The surface this nanobody covers is mostly β-strand, with neighboring loops and a bit of helix. It presents aromatic and aliphatic side chains among polar and charged ones, and belongs to a HicB-like antitoxin domain-containing protein.

Target sequence: MEETYRFSAVVQKEGKWYVSWCPELDIASQGETIEEAIENLKEALELYLEDEDAQIPAAGQVFTTTVEVSSHAKTSHPVSS

Starting nanobody: EVQLVESGGGLVQAGGSLRLSCAASGFTSPAIIFTWYRQAPGKEREWVAAITWLGLTDYADSVKGRFTISRDNSKNTVYLQMNSLKPEDTAVYYCNVLLYSRSTGRRDYWGQGTQVTVSS

A model of the two together, with the target as the first chain:
């Protein structure tokens, strides 16, 4: 009997690529499309789980939501010149 | 702590080549995207090239065909091979790394830069 695990995947656009991130295991991957980024993350997670010493976090540890914030000025990256 | 150390800059004649290196350390998460930026005096910082953990690359139009980004994941090091250099490539070149971590979320980190000067 095979075990099925469910992990969170957070996908963000980074330039022309998408980065996928599993917060539960702190594993990330990327792709040229959202779907590819998720598939590559799935492969990374499957590889992680093949390790006999893999730590599997308790279920229900990640929650997602949105918050509304106000801003008076935009923050920029520090730049040395 | 996260550290990025660039090296390989210098003075070179137009048409010449340089190879920049950026060694990254101080983190356990995979370095998801390395990016090279550059900034010439009096100009805005310019995105130059980026490479993903899996080896996908992208380049600014102004450097396509002349610059090649590569990485060595075992050394957590990214390289920028710059060929056919032009005076307009003169700038301070900065290395950037993008990390995702539970403790900090999405964060990028910057090196201190290395000067590239191309004389005509």
């Amino acid at each position: 009997m095979e075990e099925t695990y469910r992990f969170s995947a957070v996908v963000q656009k980074e330039g022309k690529w998408y980065v996928s991130w599993c917060p539960e295991l702190d594993i990330a991957s990327q792709g040229e499309t959202i779907e590819e980024a998720i598939e590559n993350l799935k492969e990374a997670l499957e590889l992680y789980l093949e390790d006999e010493d893999a730590q599997i976090p308790a279920a229900g540890q990640v929650f997602t939501t949105t918050v509304e914030v106000s801003s008076h000025a935009k923050t920029s990256h520090p730049v040395s010149s | 702590e996260v550290q990025l150390v660039e090296s390989g800059g210098g003075l070179v004649q137009a048409g010449g080549s340089l190879r920049l290196s950026c060694a990254a350390s101080g983190f356990t998460s995979p370095a998801i995207i390395f990016t090279w930026y550059r900034q010439a005096p009096g100009k805005e910082r310019e995105w130059v090239a980026a490479i993903t953990w899996l080896g996908l690359t992208d380049y600014a139009d102004s450097v396509k065909g002349r610059f090649t980004i590569s990485r060595d994941n075992s050394k957590n090091t990214v390289y920028l091979q710059m060929n056919s250099l032009k005076p307009e490539d003169t700038a301070v070149y900065y290395c950037n790394v993008l990390l995702y971590s539970r403790s900090t979320g999405r964060r990028d980190y910057w090196g201190q830069g290395t000067q590239v000067t191309v004389s005509s």

All structures here are predicted, and each effect on binding is a computed judgment of the modelled interface, not a measurement. Numbering runs sequentially along each chain, without an antibody scheme. Changed residues are always the binder's, and the partners they touch are the target's.

We begin with T52S, L56F and Y100R. In CDR2, T52 rests against target W17 and Q30, and L56 against W17 and E32. In CDR3, Y100 hydrogen-bonds to Q12 and E14 and lies against V19 and W21. Computed binding drops sharply, and the binder cannot be placed reliably. Losing the tyrosine is a plausible cause, though the changes are not separated.

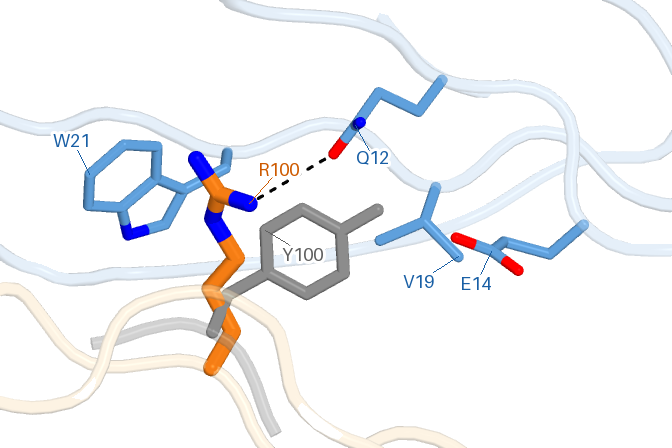
Y100R near target Q12, E14, V19 and W21, with the old side chain gray, the new one orange and target residues blue. These views use one predicted model apiece and draw its polar contacts as dashes; the text counts only contacts that most of the models share.

W53I replaces a CDR2 tryptophan that only grazes target Q30. The variant scores about level with the start, which remains the working design. Isoleucine settles against Q30 while binder I33 loses touch with E14, perhaps an even trade.

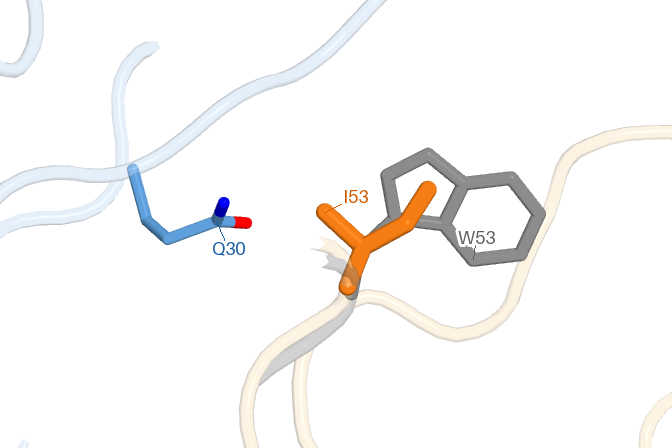
W53I beside target Q30.

Next come I32A, L56R and D108E. I32 in CDR1 contacts target V19 and A28, L56 lies on W17, and D108 in CDR3 has no steady partner. The modelled interaction gets much weaker, with no dependable pose. Trimming one hydrophobic side chain and making another charged probably undermines the packing.

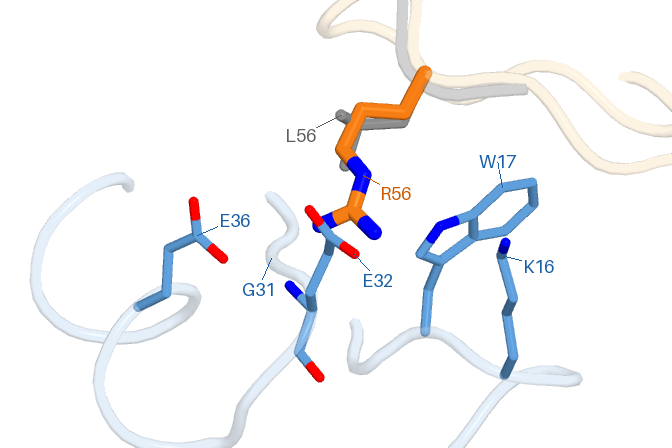
L56R laid onto the earlier design's pose, near target K16, W17 and E32.

I32Y, L98R and S101T alter the contact with target V19 and two CDR3 positions: L98 leans on E14, and S101 brushes W21 and D26. This variant scores far below the working design, and its placement is uncertain. Crowding by tyrosine or arginine is one possible reason.

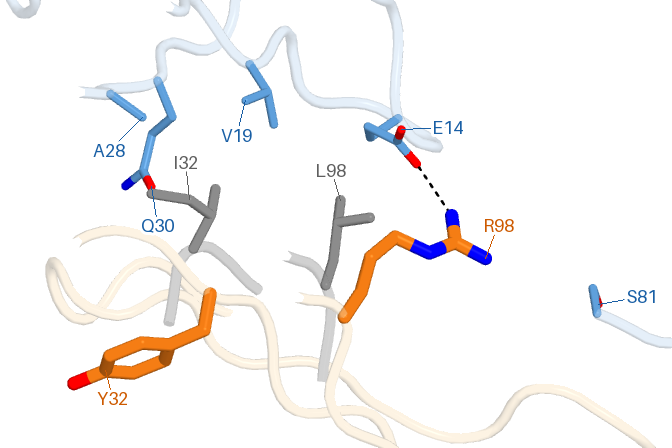
I32Y and L98R near target E14, V19, A28 and Q30.

T52N, L54M and D108G change the threonine on target W17, a CDR2 leucine touching Q30 and N40, and the unpartnered aspartate. Computed binding goes far down, leaving no trustworthy contacts to read. The CDR2 replacements may fit poorly, or glycine may loosen CDR3.

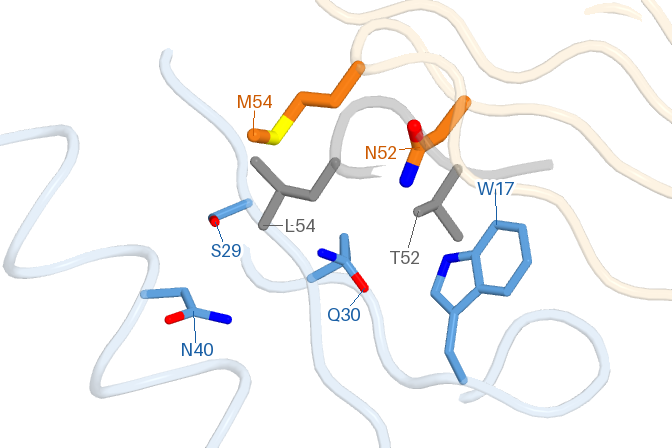
T52N and L54M near target W17, S29, Q30 and N40.

Now consider R102K, R106Y and D108E, all in CDR3. R102 hydrogen-bonds to the backbone of target P23 and E24, and through its own backbone to D26; R106 forms a salt bridge with E14. The modelled interaction weakens greatly, and no clear pose emerges. Lysine has fewer hydrogen-bond donors than arginine and tyrosine lacks its charge, so either could be responsible.

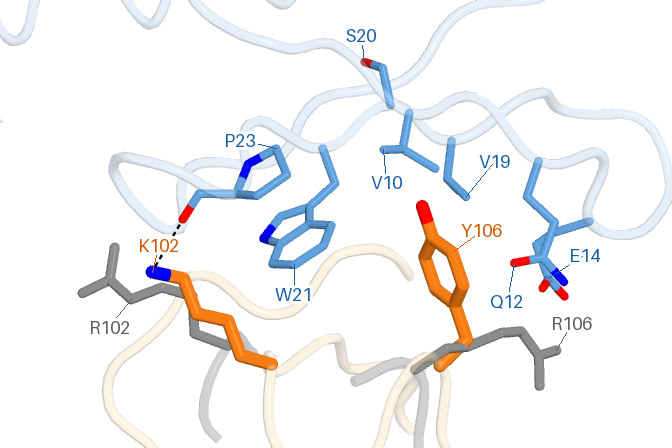
R102K and R106Y near target Q12, E14, W21 and P23.

L56I alone swaps the leucine on target W17 and E32 for its isomer. Computed binding goes down and the pose becomes uncertain. Isoleucine branches closer to the backbone, which may fit less well among these neighbors.

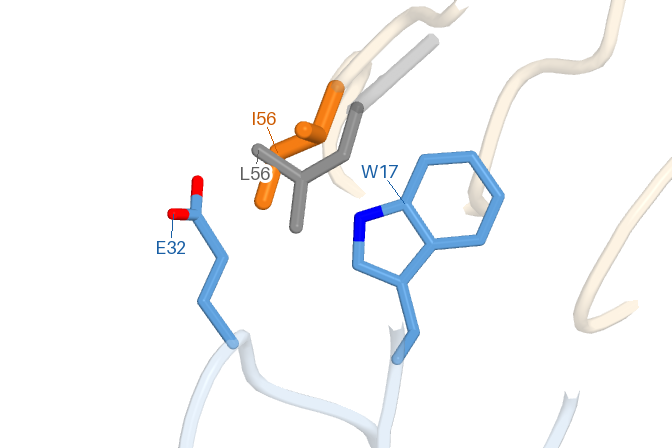
L56I beside target W17 and E32.

I32V, W53I and L56I together revisit the contacts with target V19 and A28, with Q30, and with W17 and E32, respectively. The variant scores above the start and becomes the working design. V32 keeps V19, I53 meets target S29, and I56 keeps W17. Binder T52 gains a hydrogen bond to Q30, while I33 leaves E14.

Recall that W53I alone is neutral and L56I alone unfavorable. The loops may settle differently in combination, but I32V is never tested alone, so no single change earns the credit.

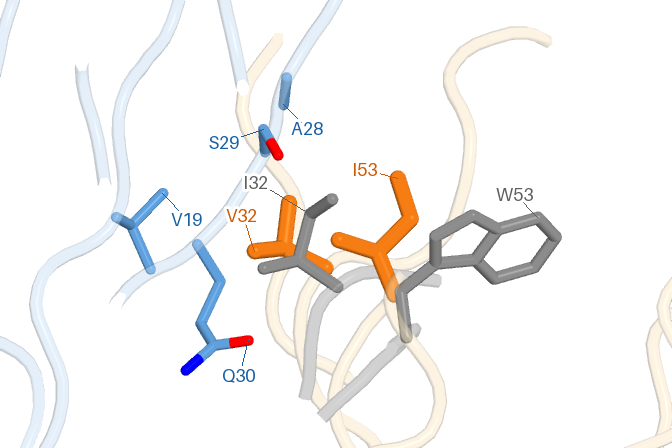
I32V and W53I near target V19, A28, S29 and Q30.

I56M puts a flexible, unbranched chain where isoleucine touches target W17. The modelled interaction gets weaker. Methionine reaches both W17 and Q30, but the T52 hydrogen bond and the I53 contact with target S29 disappear. An added contact apparently can cost more than it brings.

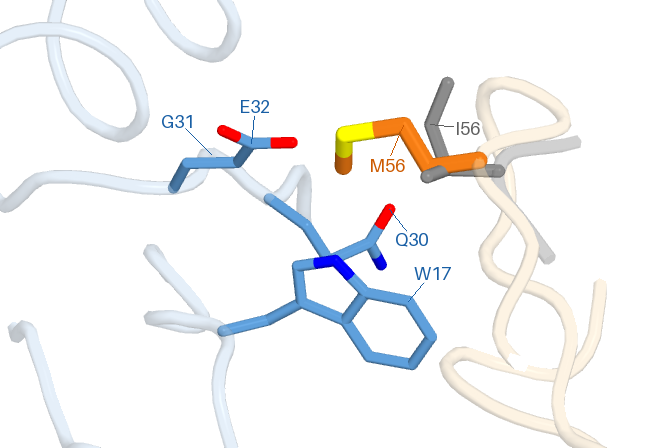
I56M near target W17, Q30 and E32.

I53L, Y100P and S101D change the residue on target S29, the tyrosine spanning Q12, E14, V19 and W21, and the serine near D26. Computed binding falls steeply, with no reliable placement. Proline removes the ring and constrains the backbone, and aspartate may repel D26.

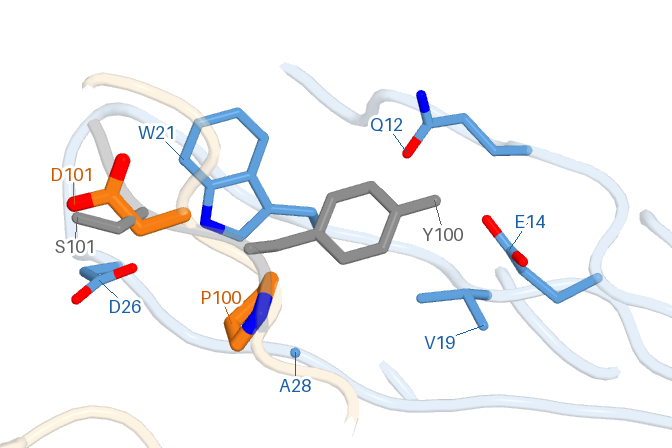
Y100P and S101D near target Q12, E14, V19, W21 and D26.

S101Y enlarges the serine that skims target W21 and D26. It scores far below the working design and yields no settled pose. A position with little contact may still have little spare room.

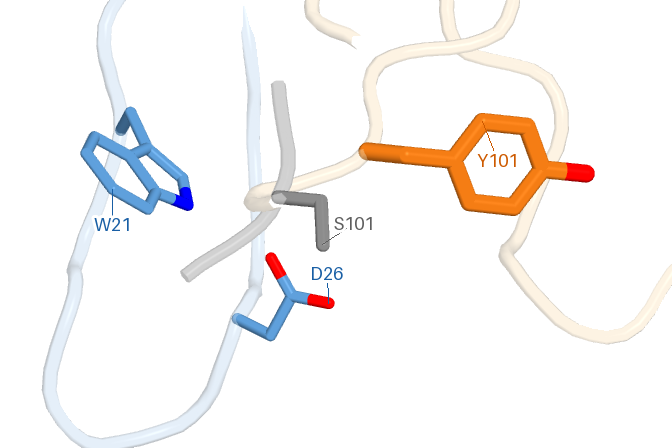
S101Y beside target W21 and D26.

Y100R, now by itself, replaces the ring that covers target V19 and W21 and bonds to Q12 and E14. The modelled interaction becomes far weaker, and the arrangement is unclear. A positive charge near E14 seems no substitute for an aromatic ring with a hydroxyl.

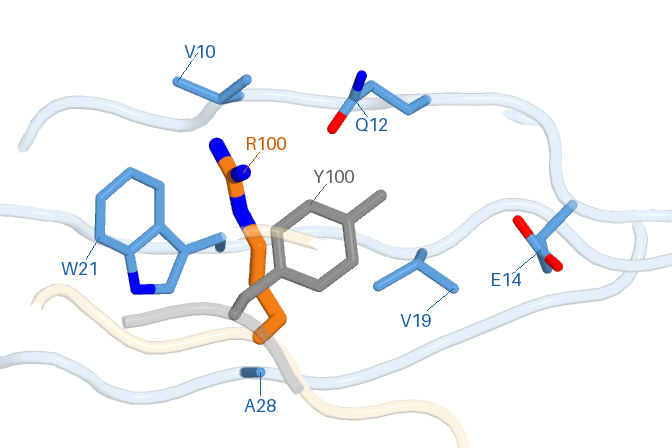
Y100R near target V10, Q12, E14, V19 and W21.

V32H, I56N and D58Q alter the aliphatic contacts with target V19 and W17, plus a CDR2 aspartate that touches W17 and forms a salt bridge with K16. Computed binding goes down heavily, and the new contacts cannot be read. Lost hydrophobic packing and lost charge pairing may both contribute.

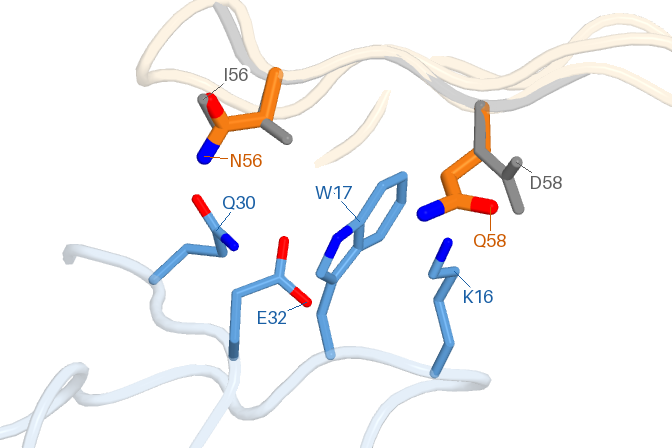
D58Q and I56N laid onto the earlier design's pose, near target K16, W17, Q30 and E32.

I53R, Y100A and R106K act on the contact with target S29, the tyrosine over V19 and W21, and the salt bridge to E14. The variant scores far lower, without a credible pose. Given Y100R, removing the ring is a likely contributor.

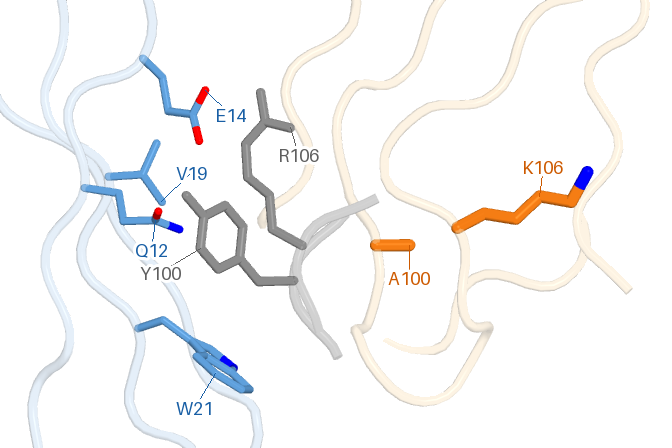
Y100A and R106K laid onto the earlier design's pose, near target Q12, E14, V19 and W21.

L54R, I56T and D58W rework CDR2 where it meets target Q30 and N40, W17, and K16. The modelled interaction is much weaker and its geometry unresolved. Two aliphatic residues turn polar and the partner for K16 loses its charge, any of which might explain it.

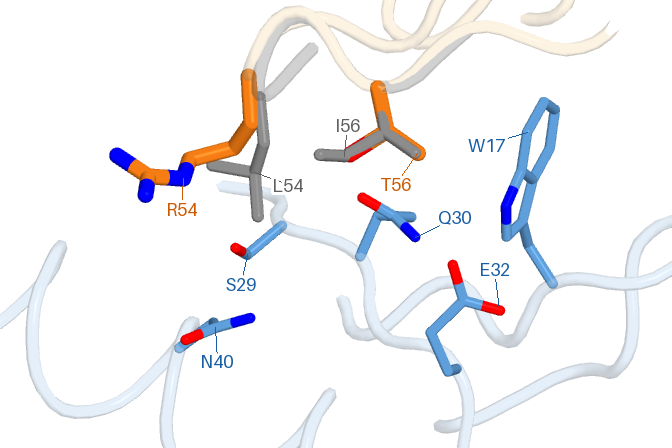
L54R and I56T laid onto the earlier design's pose, near target W17, Q30, E32 and N40.

S29N changes the binder's own S29, in CDR1, which hydrogen-bonds to target D26. Computed binding goes up, and the change joins the working design. Asparagine bonds to the same partner. Its longer amide may reach more comfortably, but the contacts alone do not explain the gain.

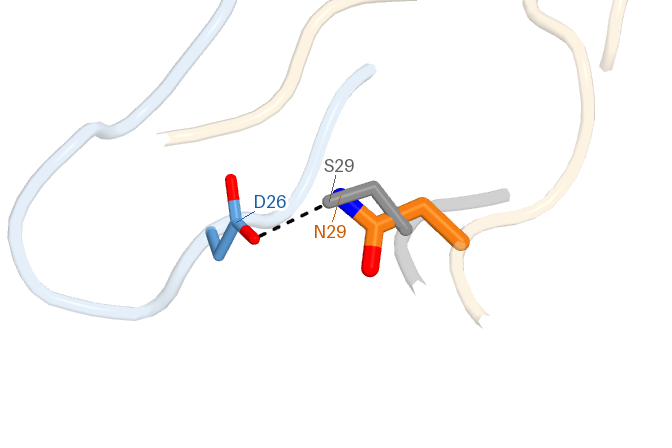
S29N beside target D26.

D108E lengthens the CDR3 acid that has no steady target contact. Computed binding is essentially unchanged, and the change is not kept. Glutamate finds no steady partner either, suggesting that the earlier variants containing D108E suffer from their other changes.

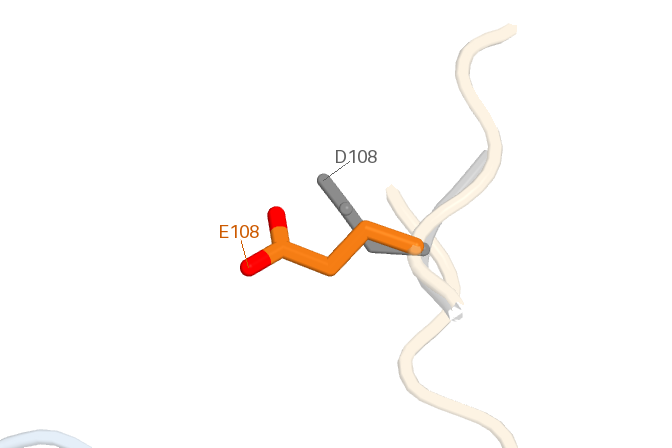
D108E, with no target residue close enough to draw.

The best design carries S29N, I32V, W53I and L56I. It scores far above the start, although its predicted interface is only moderately confident.

Final sequence: EVQLVESGGGLVQAGGSLRLSCAASGFTNPAVIFTWYRQAPGKEREWVAAITILGITDYADSVKGRFTISRDNSKNTVYLQMNSLKPEDTAVYYCNVLLYSRSTGRRDYWGQGTQVTVSS

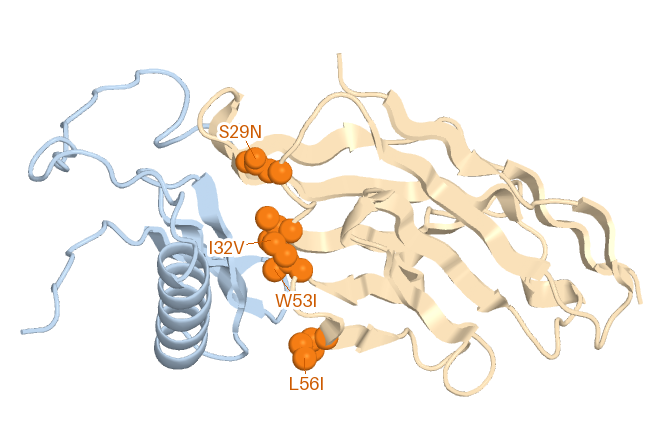
The final complex, with the target pale blue, the binder pale orange and side chains that differ from the start as orange spheres.

What, then, does this target want? In CDR3 the predictions favor tyrosine at 100, covering target V19 and W21 while hydrogen-bonding to Q12 and E14, with a small serine beside it at 101. They favor compact aliphatic residues at 32, 53 and 56 as a set, against target V19, S29 and W17, and asparagine at binder 29 facing D26.

The best model also keeps T52 and L54 at target Q30, D58 paired with K16, R106 paired with E14, and R102 bonded to the loop backbone, though these are only ever changed in groups. The predictions argue against replacing Y100, putting a bulky ring at 101 or methionine at 56, and, less directly, making the hydrophobic contacts polar or removing the salt bridges.